Side chains at the interface of a minibinder and a COQ10 START domain protein

A phenylalanine in a loop of the target was the landmark of this site, with side chains from successive turns of the binder's third helix gathered against it. The target was the coenzyme Q-binding protein COQ10 START domain-containing protein from Bdellovibrionota, and its partner was a helical minibinder of 63 residues. All structures and all changes in binding were computed, and none was checked by measurement.

Target sequence: MAQAEFHEVMDVDRDKLYAAITKYENYPEFVEGMKSVKVERVAPDRARVSYQVSMMKEISYTLEHKENASAGRVEWSLISSDSFKKNSGVWELKAAGRGKTDVRYSLELEFTFPVPGIILNRLVRGSLPSMVKGFVKRASR

Starting binder sequence: MKHLTKEEKQDLVLDVARGLRKGGLSKELAFDLAYAFADDYTEDNEETKYLIIEAAYLVKAAQ

That phenylalanine was the target's F113. In the starting model, binder helix 3 ran past it toward the target's strands, while helix 2 lay against the target helix bearing I119 and R122. Each mutant was compared with the reference, meaning the best design up to that point, and mutations were carried forward only when they improved on it.

Relative to the starting reference, L29M did not appreciably alter the predicted association with the target. Leucine at this helix 2 position only grazed the target's R122 and G126. The longer, flexible methionine settled against both, but the closer contact brought no clear benefit.

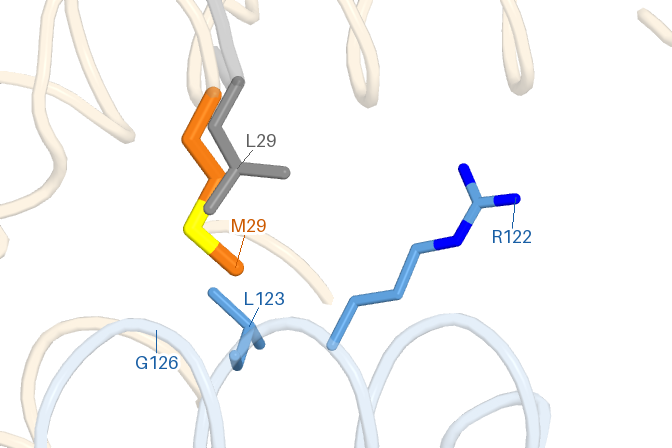
L29M is shown near target R122, L123 and G126, with the old side chain in gray, the new one in orange and target residues in blue. Here and below, any dashes link polar atoms that lie close in one sampled model; the discussion ignores those that don't recur across predictions.

The next mutant carried A62K, and its predicted affinity fell steeply. The alanine, just beyond helix 3, had rested against the target's F84 and L109. With lysine the binder could not be placed reliably, probably because a long, charged side chain was a poor match for these hydrophobic surroundings.

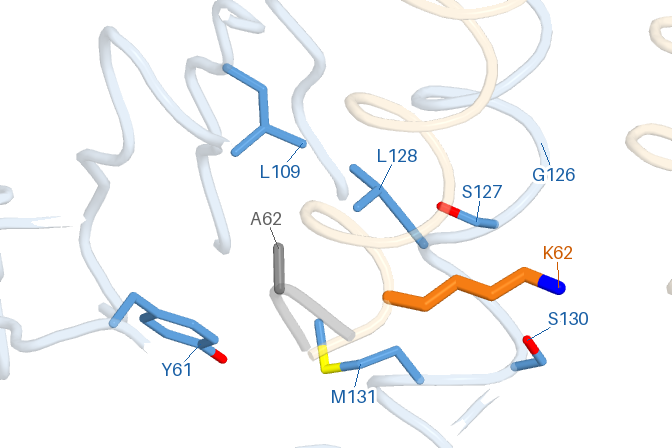
A62K is laid onto the earlier design's pose, among target residues including Y61, L109, S127 and M131.

With L29Y, the modelled hold of the binder on the target loosened. Leucine's glancing contact with target R122 and G126 gave way to an uncertain binding arrangement. Since methionine had been tolerated, the difficulty may have been the width and rigidity of the ring.

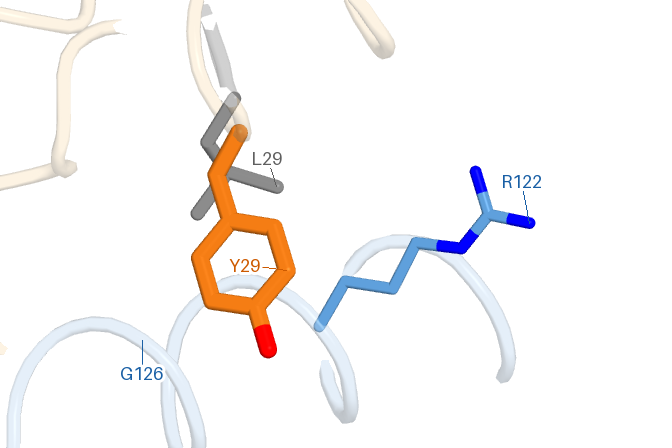
L29Y is shown beside target R122 and G126.

L58P was predicted to make the binder bind much worse. This helix 3 leucine had nestled among the target's I59, S83, F84, F111 and F113, and no dependable complex emerged with proline. Proline lacks a backbone amide hydrogen and has less reach than leucine, so it plausibly disturbed both the helix and the packing.

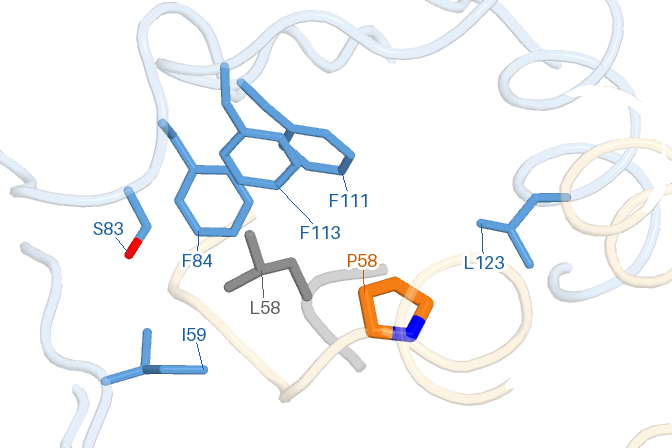
L58P is superimposed on the earlier design's pose, with target I59, S83, F84, F111, F113 and L123.

Compared with the reference, L33W weakened the computed association. The helix 2 leucine had lain against target I119 and R122, whereas the tryptophan mutant had no well-defined placement. Both side chains are hydrophobic, which pointed to size or shape as the likely problem.

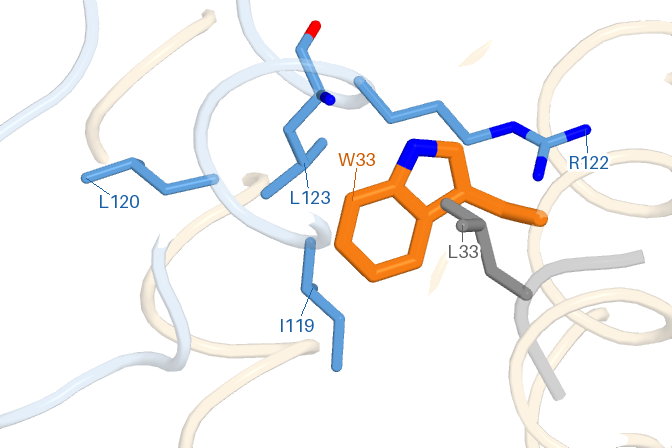
L33W is shown with target I119, L120, R122 and L123.

The binder was next modified by Q63H, and its predicted affinity rose. The terminal glutamine had formed a hydrogen bond with target S127 and leaned on M131. Histidine exchanged these for contact with target F135, and the binder's A61 gained packing against target Y61. A compact ring meeting an aromatic side chain may have been worth more than the lost hydrogen bond. This mutant became the reference.

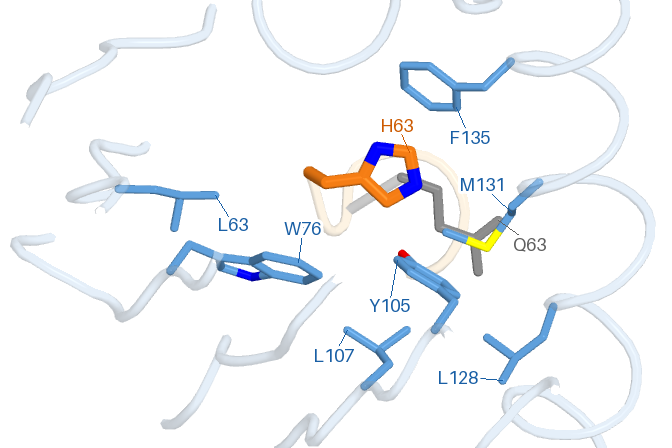
Q63H is shown among target residues including W76, Y105, M131 and F135.

With L25F+H63V, the binder's expected hold loosened greatly. In the loop before helix 2, phenylalanine kept leucine's contact with target L123 and added S127. At the terminus, valine touched target Y27 and Y51 in place of F135. The binder's E54 and A62 gained packing on target K57 and F84 respectively, while its A61 lost packing on target Y61. New contacts therefore did not guarantee a better design, and the cost could not be assigned to either mutation alone.

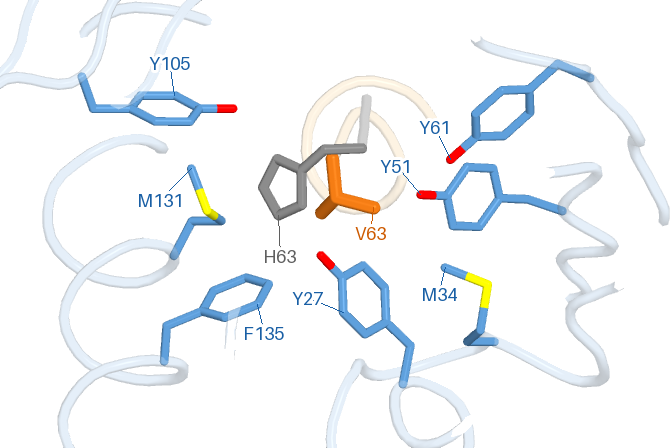
H63V is shown with target residues including Y27, Y51, Y61 and F135.

E54Q+A55F made the binder bind far worse in the prediction. In the reference, E54 formed a salt bridge with target K57 and touched F113, while its helix 3 neighbour A55 sat against target F111 and F113. The mutant's position on the target was unresolved. Crowding where an alanine had fitted was one possible cause and loss of the charge another, but the pair did not separate them.

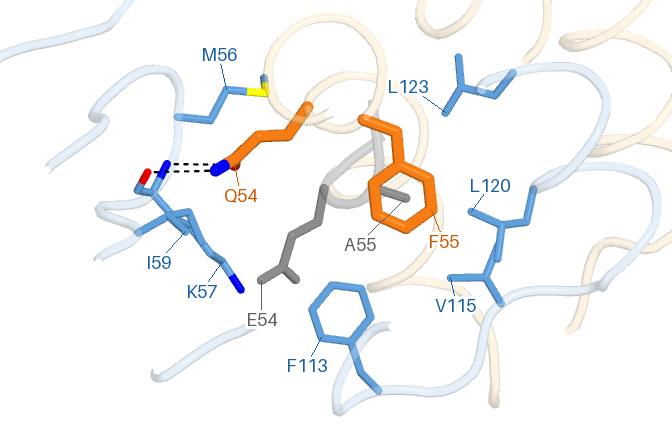
E54Q+A55F is shown with target residues including K57, I59, F113 and L123.

Relative to the reference, L51F left the predicted association about the same. Phenylalanine on helix 3 met the target's F113 and P114 just as leucine had, and the binder's A36 picked up contact with target I119. The target loop seemed to accommodate a ring without rewarding it, so leucine stayed.

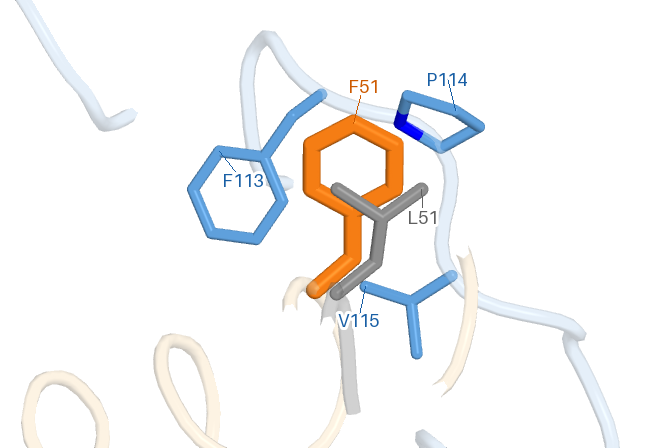
L51F is shown beside target F113, P114 and V115.

When E54L was introduced, the computed affinity fell. Leucine still touched target F113 and lay along K57, but it could not form the salt bridge, and binder A61 lost its packing on target Y61. Apparently leucine's nonpolar contact was too little to repay the lost charge pair.

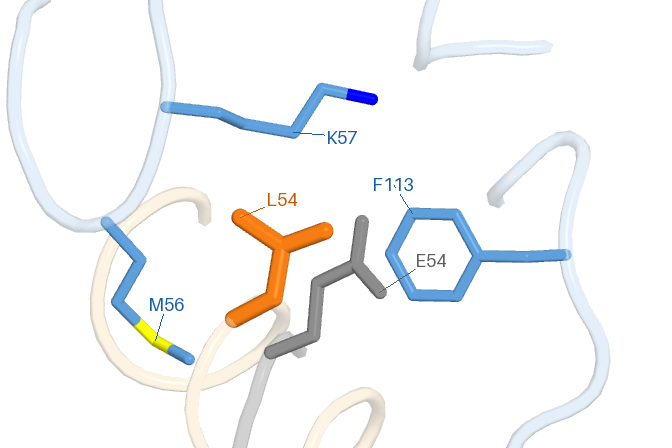
E54L is shown with target M56, K57 and F113.

With D32W, the modelled hold loosened sharply. The helix 2 aspartate had formed a salt bridge with target R122, and the mutant yielded no trustworthy arrangement. Replacing the arginine's charged partner with a bulky neutral ring was a likely reason.

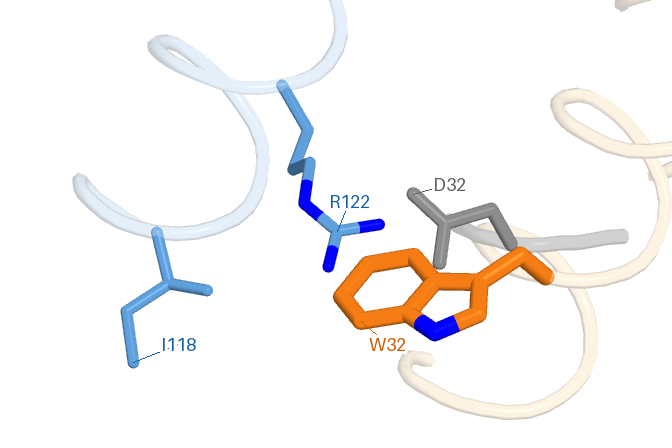
D32W is shown next to target I118 and R122.

G23A was predicted to make the binder bind better. Neither glycine nor alanine at this helix 1 position made lasting contact with the target, although binder A36 now packed against target I119. Direct contacts thus did not explain the gain. Alanine favors helical structure more than glycine does, so it may have steadied the binder's own fold. The reference now carried G23A+Q63H.

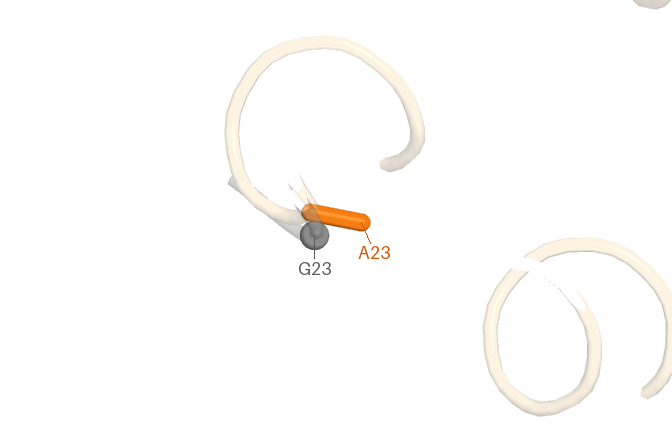
G23A is shown with no target residue near enough to be drawn.

Against this new reference, L58E greatly weakened the predicted association. Leucine's packing among target I59, S83, F84, F111 and F113 gave way to a complex that could not be modelled with confidence. Glutamate is comfortable in helices, unlike proline, so the two results together suggested that this position needed nonpolar bulk as well as a sound backbone.

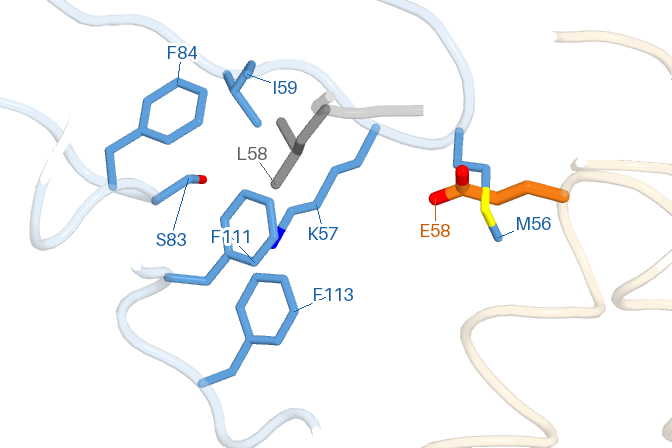
L58E is overlaid on the earlier design's pose, among target residues including I59, F84, F111 and F113.

The following mutant carried L33E, and its expected affinity dropped a long way. Leucine had contacted target I119, R122 and L123 in the reference, and the glutamate mutant found no convincing placement. An acid might seem a good partner for that arginine, but the flanking hydrophobic side chains probably made a charge costly here.

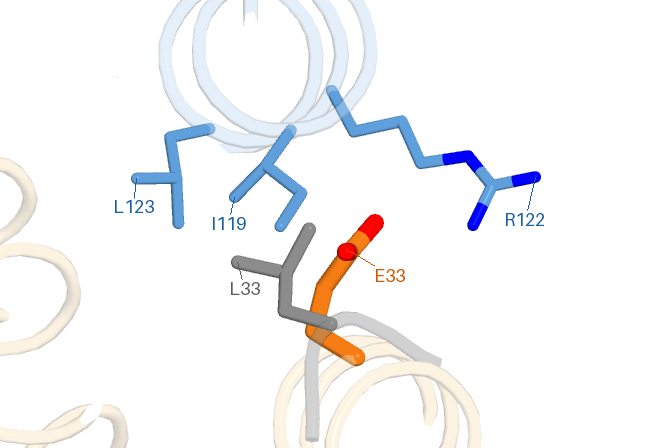
L33E is shown against target I119, R122 and L123.

With L51M, the computed hold on the target loosened. Methionine retained leucine's contacts with target F113 and P114, while on helix 2 the binder's F37 replaced A36 in packing against target I119. These small shifts offered no clear explanation for the loss.

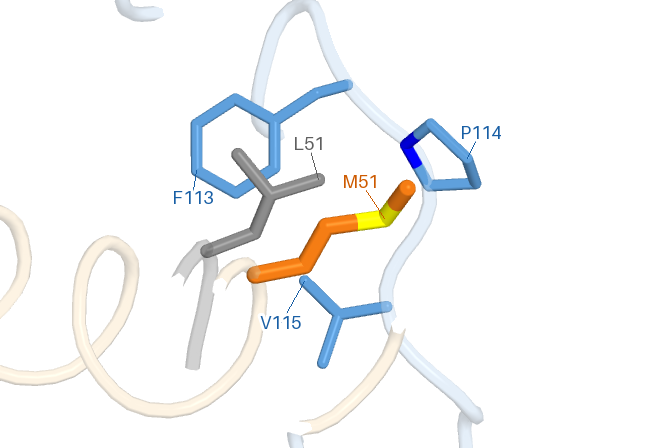
L51M is shown near target F113, P114 and V115.

A56T was predicted to make the binder bind much as before. Threonine on helix 3 touched target L123 as alanine had, and binder V59 lost contact with target F111. There appeared to be room for a slightly larger side chain but no advantage in it, and alanine was retained.

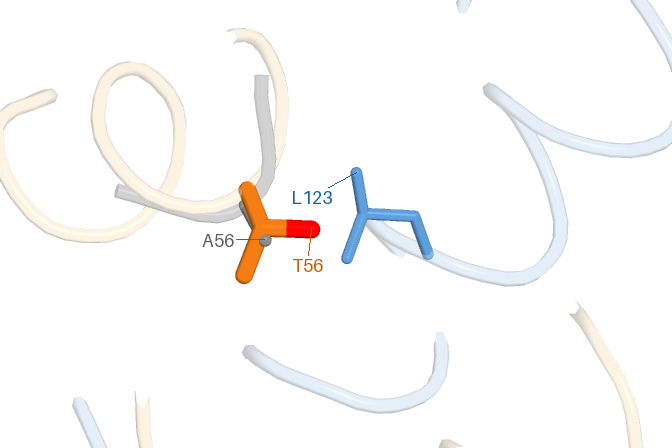
A56T is shown beside target L123.

Relative to the reference, T48L+H63W weakened the modelled association. Leucine on helix 3 preserved threonine's contact with target P116. The terminal histidine had by now been touching target V31 and F135, whereas tryptophan lay against Y105, L107, L128 and M131. Binder A36 also lost contact with target I119, and binder L51 with target P114. The larger ring may have shifted the binder's seating, though neither mutation was tested alone.

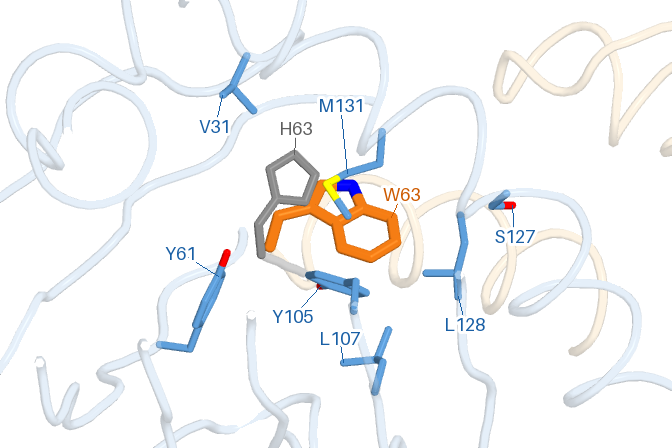
H63W is shown among target residues including Y105, L107, L128 and M131.

The binder was then modified by F37P+I53R, and its predicted affinity fell markedly. F37 on helix 2 had only brushed target I119, and I53 on helix 3 had rested on target M56. No reliable bound structure was obtained for the mutant. Proline could have disrupted helix 2, arginine could have spoiled a nonpolar contact, or both could have contributed.

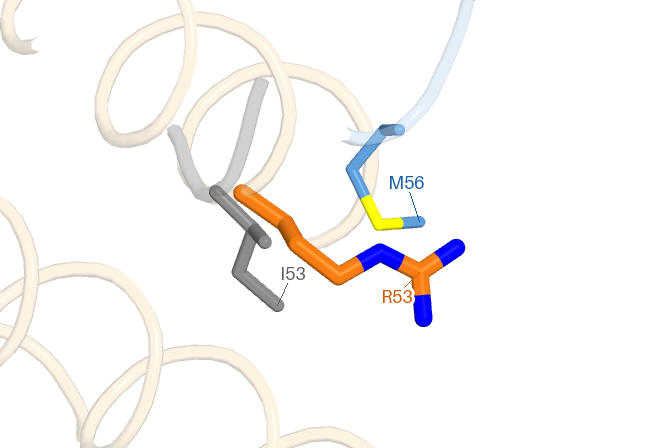
I53R is shown next to target M56.

With L51N+E54W, the predicted hold tightened. Asparagine kept leucine's contact with target F113 and replaced packing on P114 with a hydrogen bond to that residue's backbone. Tryptophan gave up glutamate's salt bridge but stayed on target F113 and spread across M56, K57 and I59. Its broad ring may have repaid the lost charge pair where leucine had not, and the new hydrogen bond may also have helped. The credit belonged to the pair, and both mutations were kept.

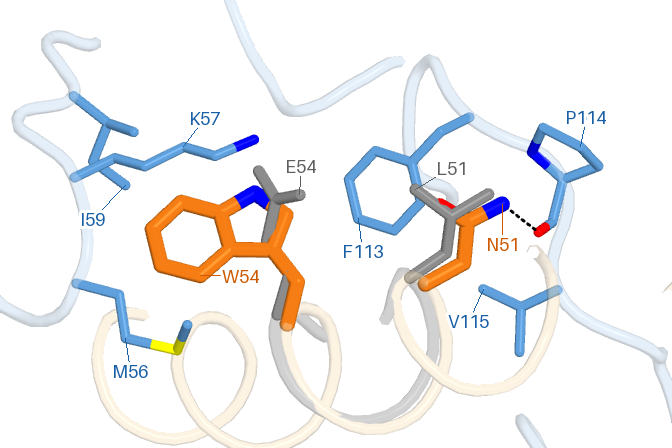
L51N+E54W is shown with target M56, K57, I59, F113, P114 and V115.

The best design of the series was therefore G23A+L51N+E54W+Q63H. It was predicted to bind far better than the starting design, and its interface was modelled with confidence.

Final binder sequence: MKHLTKEEKQDLVLDVARGLRKAGLSKELAFDLAYAFADDYTEDNEETKYNIIWAAYLVKAAH

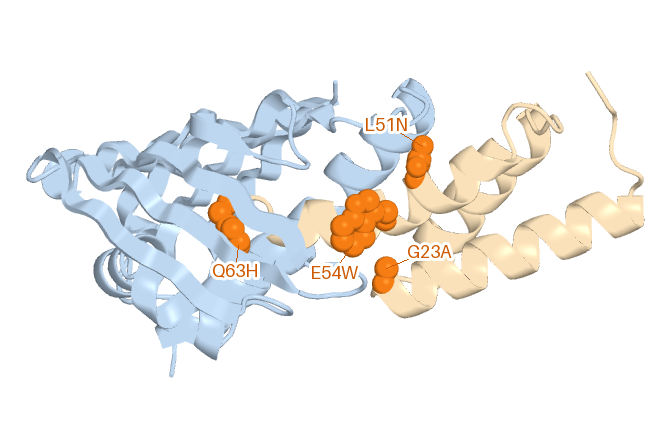
The whole final complex is shown with the target in pale blue, the binder in pale orange and the side chains that differ from the start as orange spheres.

Taken together, the predictions favored a binder built around the hydrophobic face of helix 3. Leucine at binder position 58 sat among target I59, F84, F111 and F113. Nearby, and never varied, binder I52, Y57, V59 and A61 supplied further packing, and K60 paired with target E32. Alanine remained the preferred residue at binder positions 55 and 62, although 55 was changed only in a pair, and position 56 accepted either alanine or threonine. On helix 2, the models favored a medium-sized aliphatic residue at 33 and an acid at 32 facing target R122.

Around that core, the predictions favored histidine at binder position 63, near target Y27, V31 and F135, and a helix-forming alanine at 23, away from the interface. Beside target F113 they favored the combination of a small hydrogen-bonding side chain at binder position 51 with a broad aromatic one at 54. They argued against glutamate at 33 or 58, lysine at 62, large rings at 29, 32 or 33, methionine at 51, leucine at 54, and proline within the helices that met the target.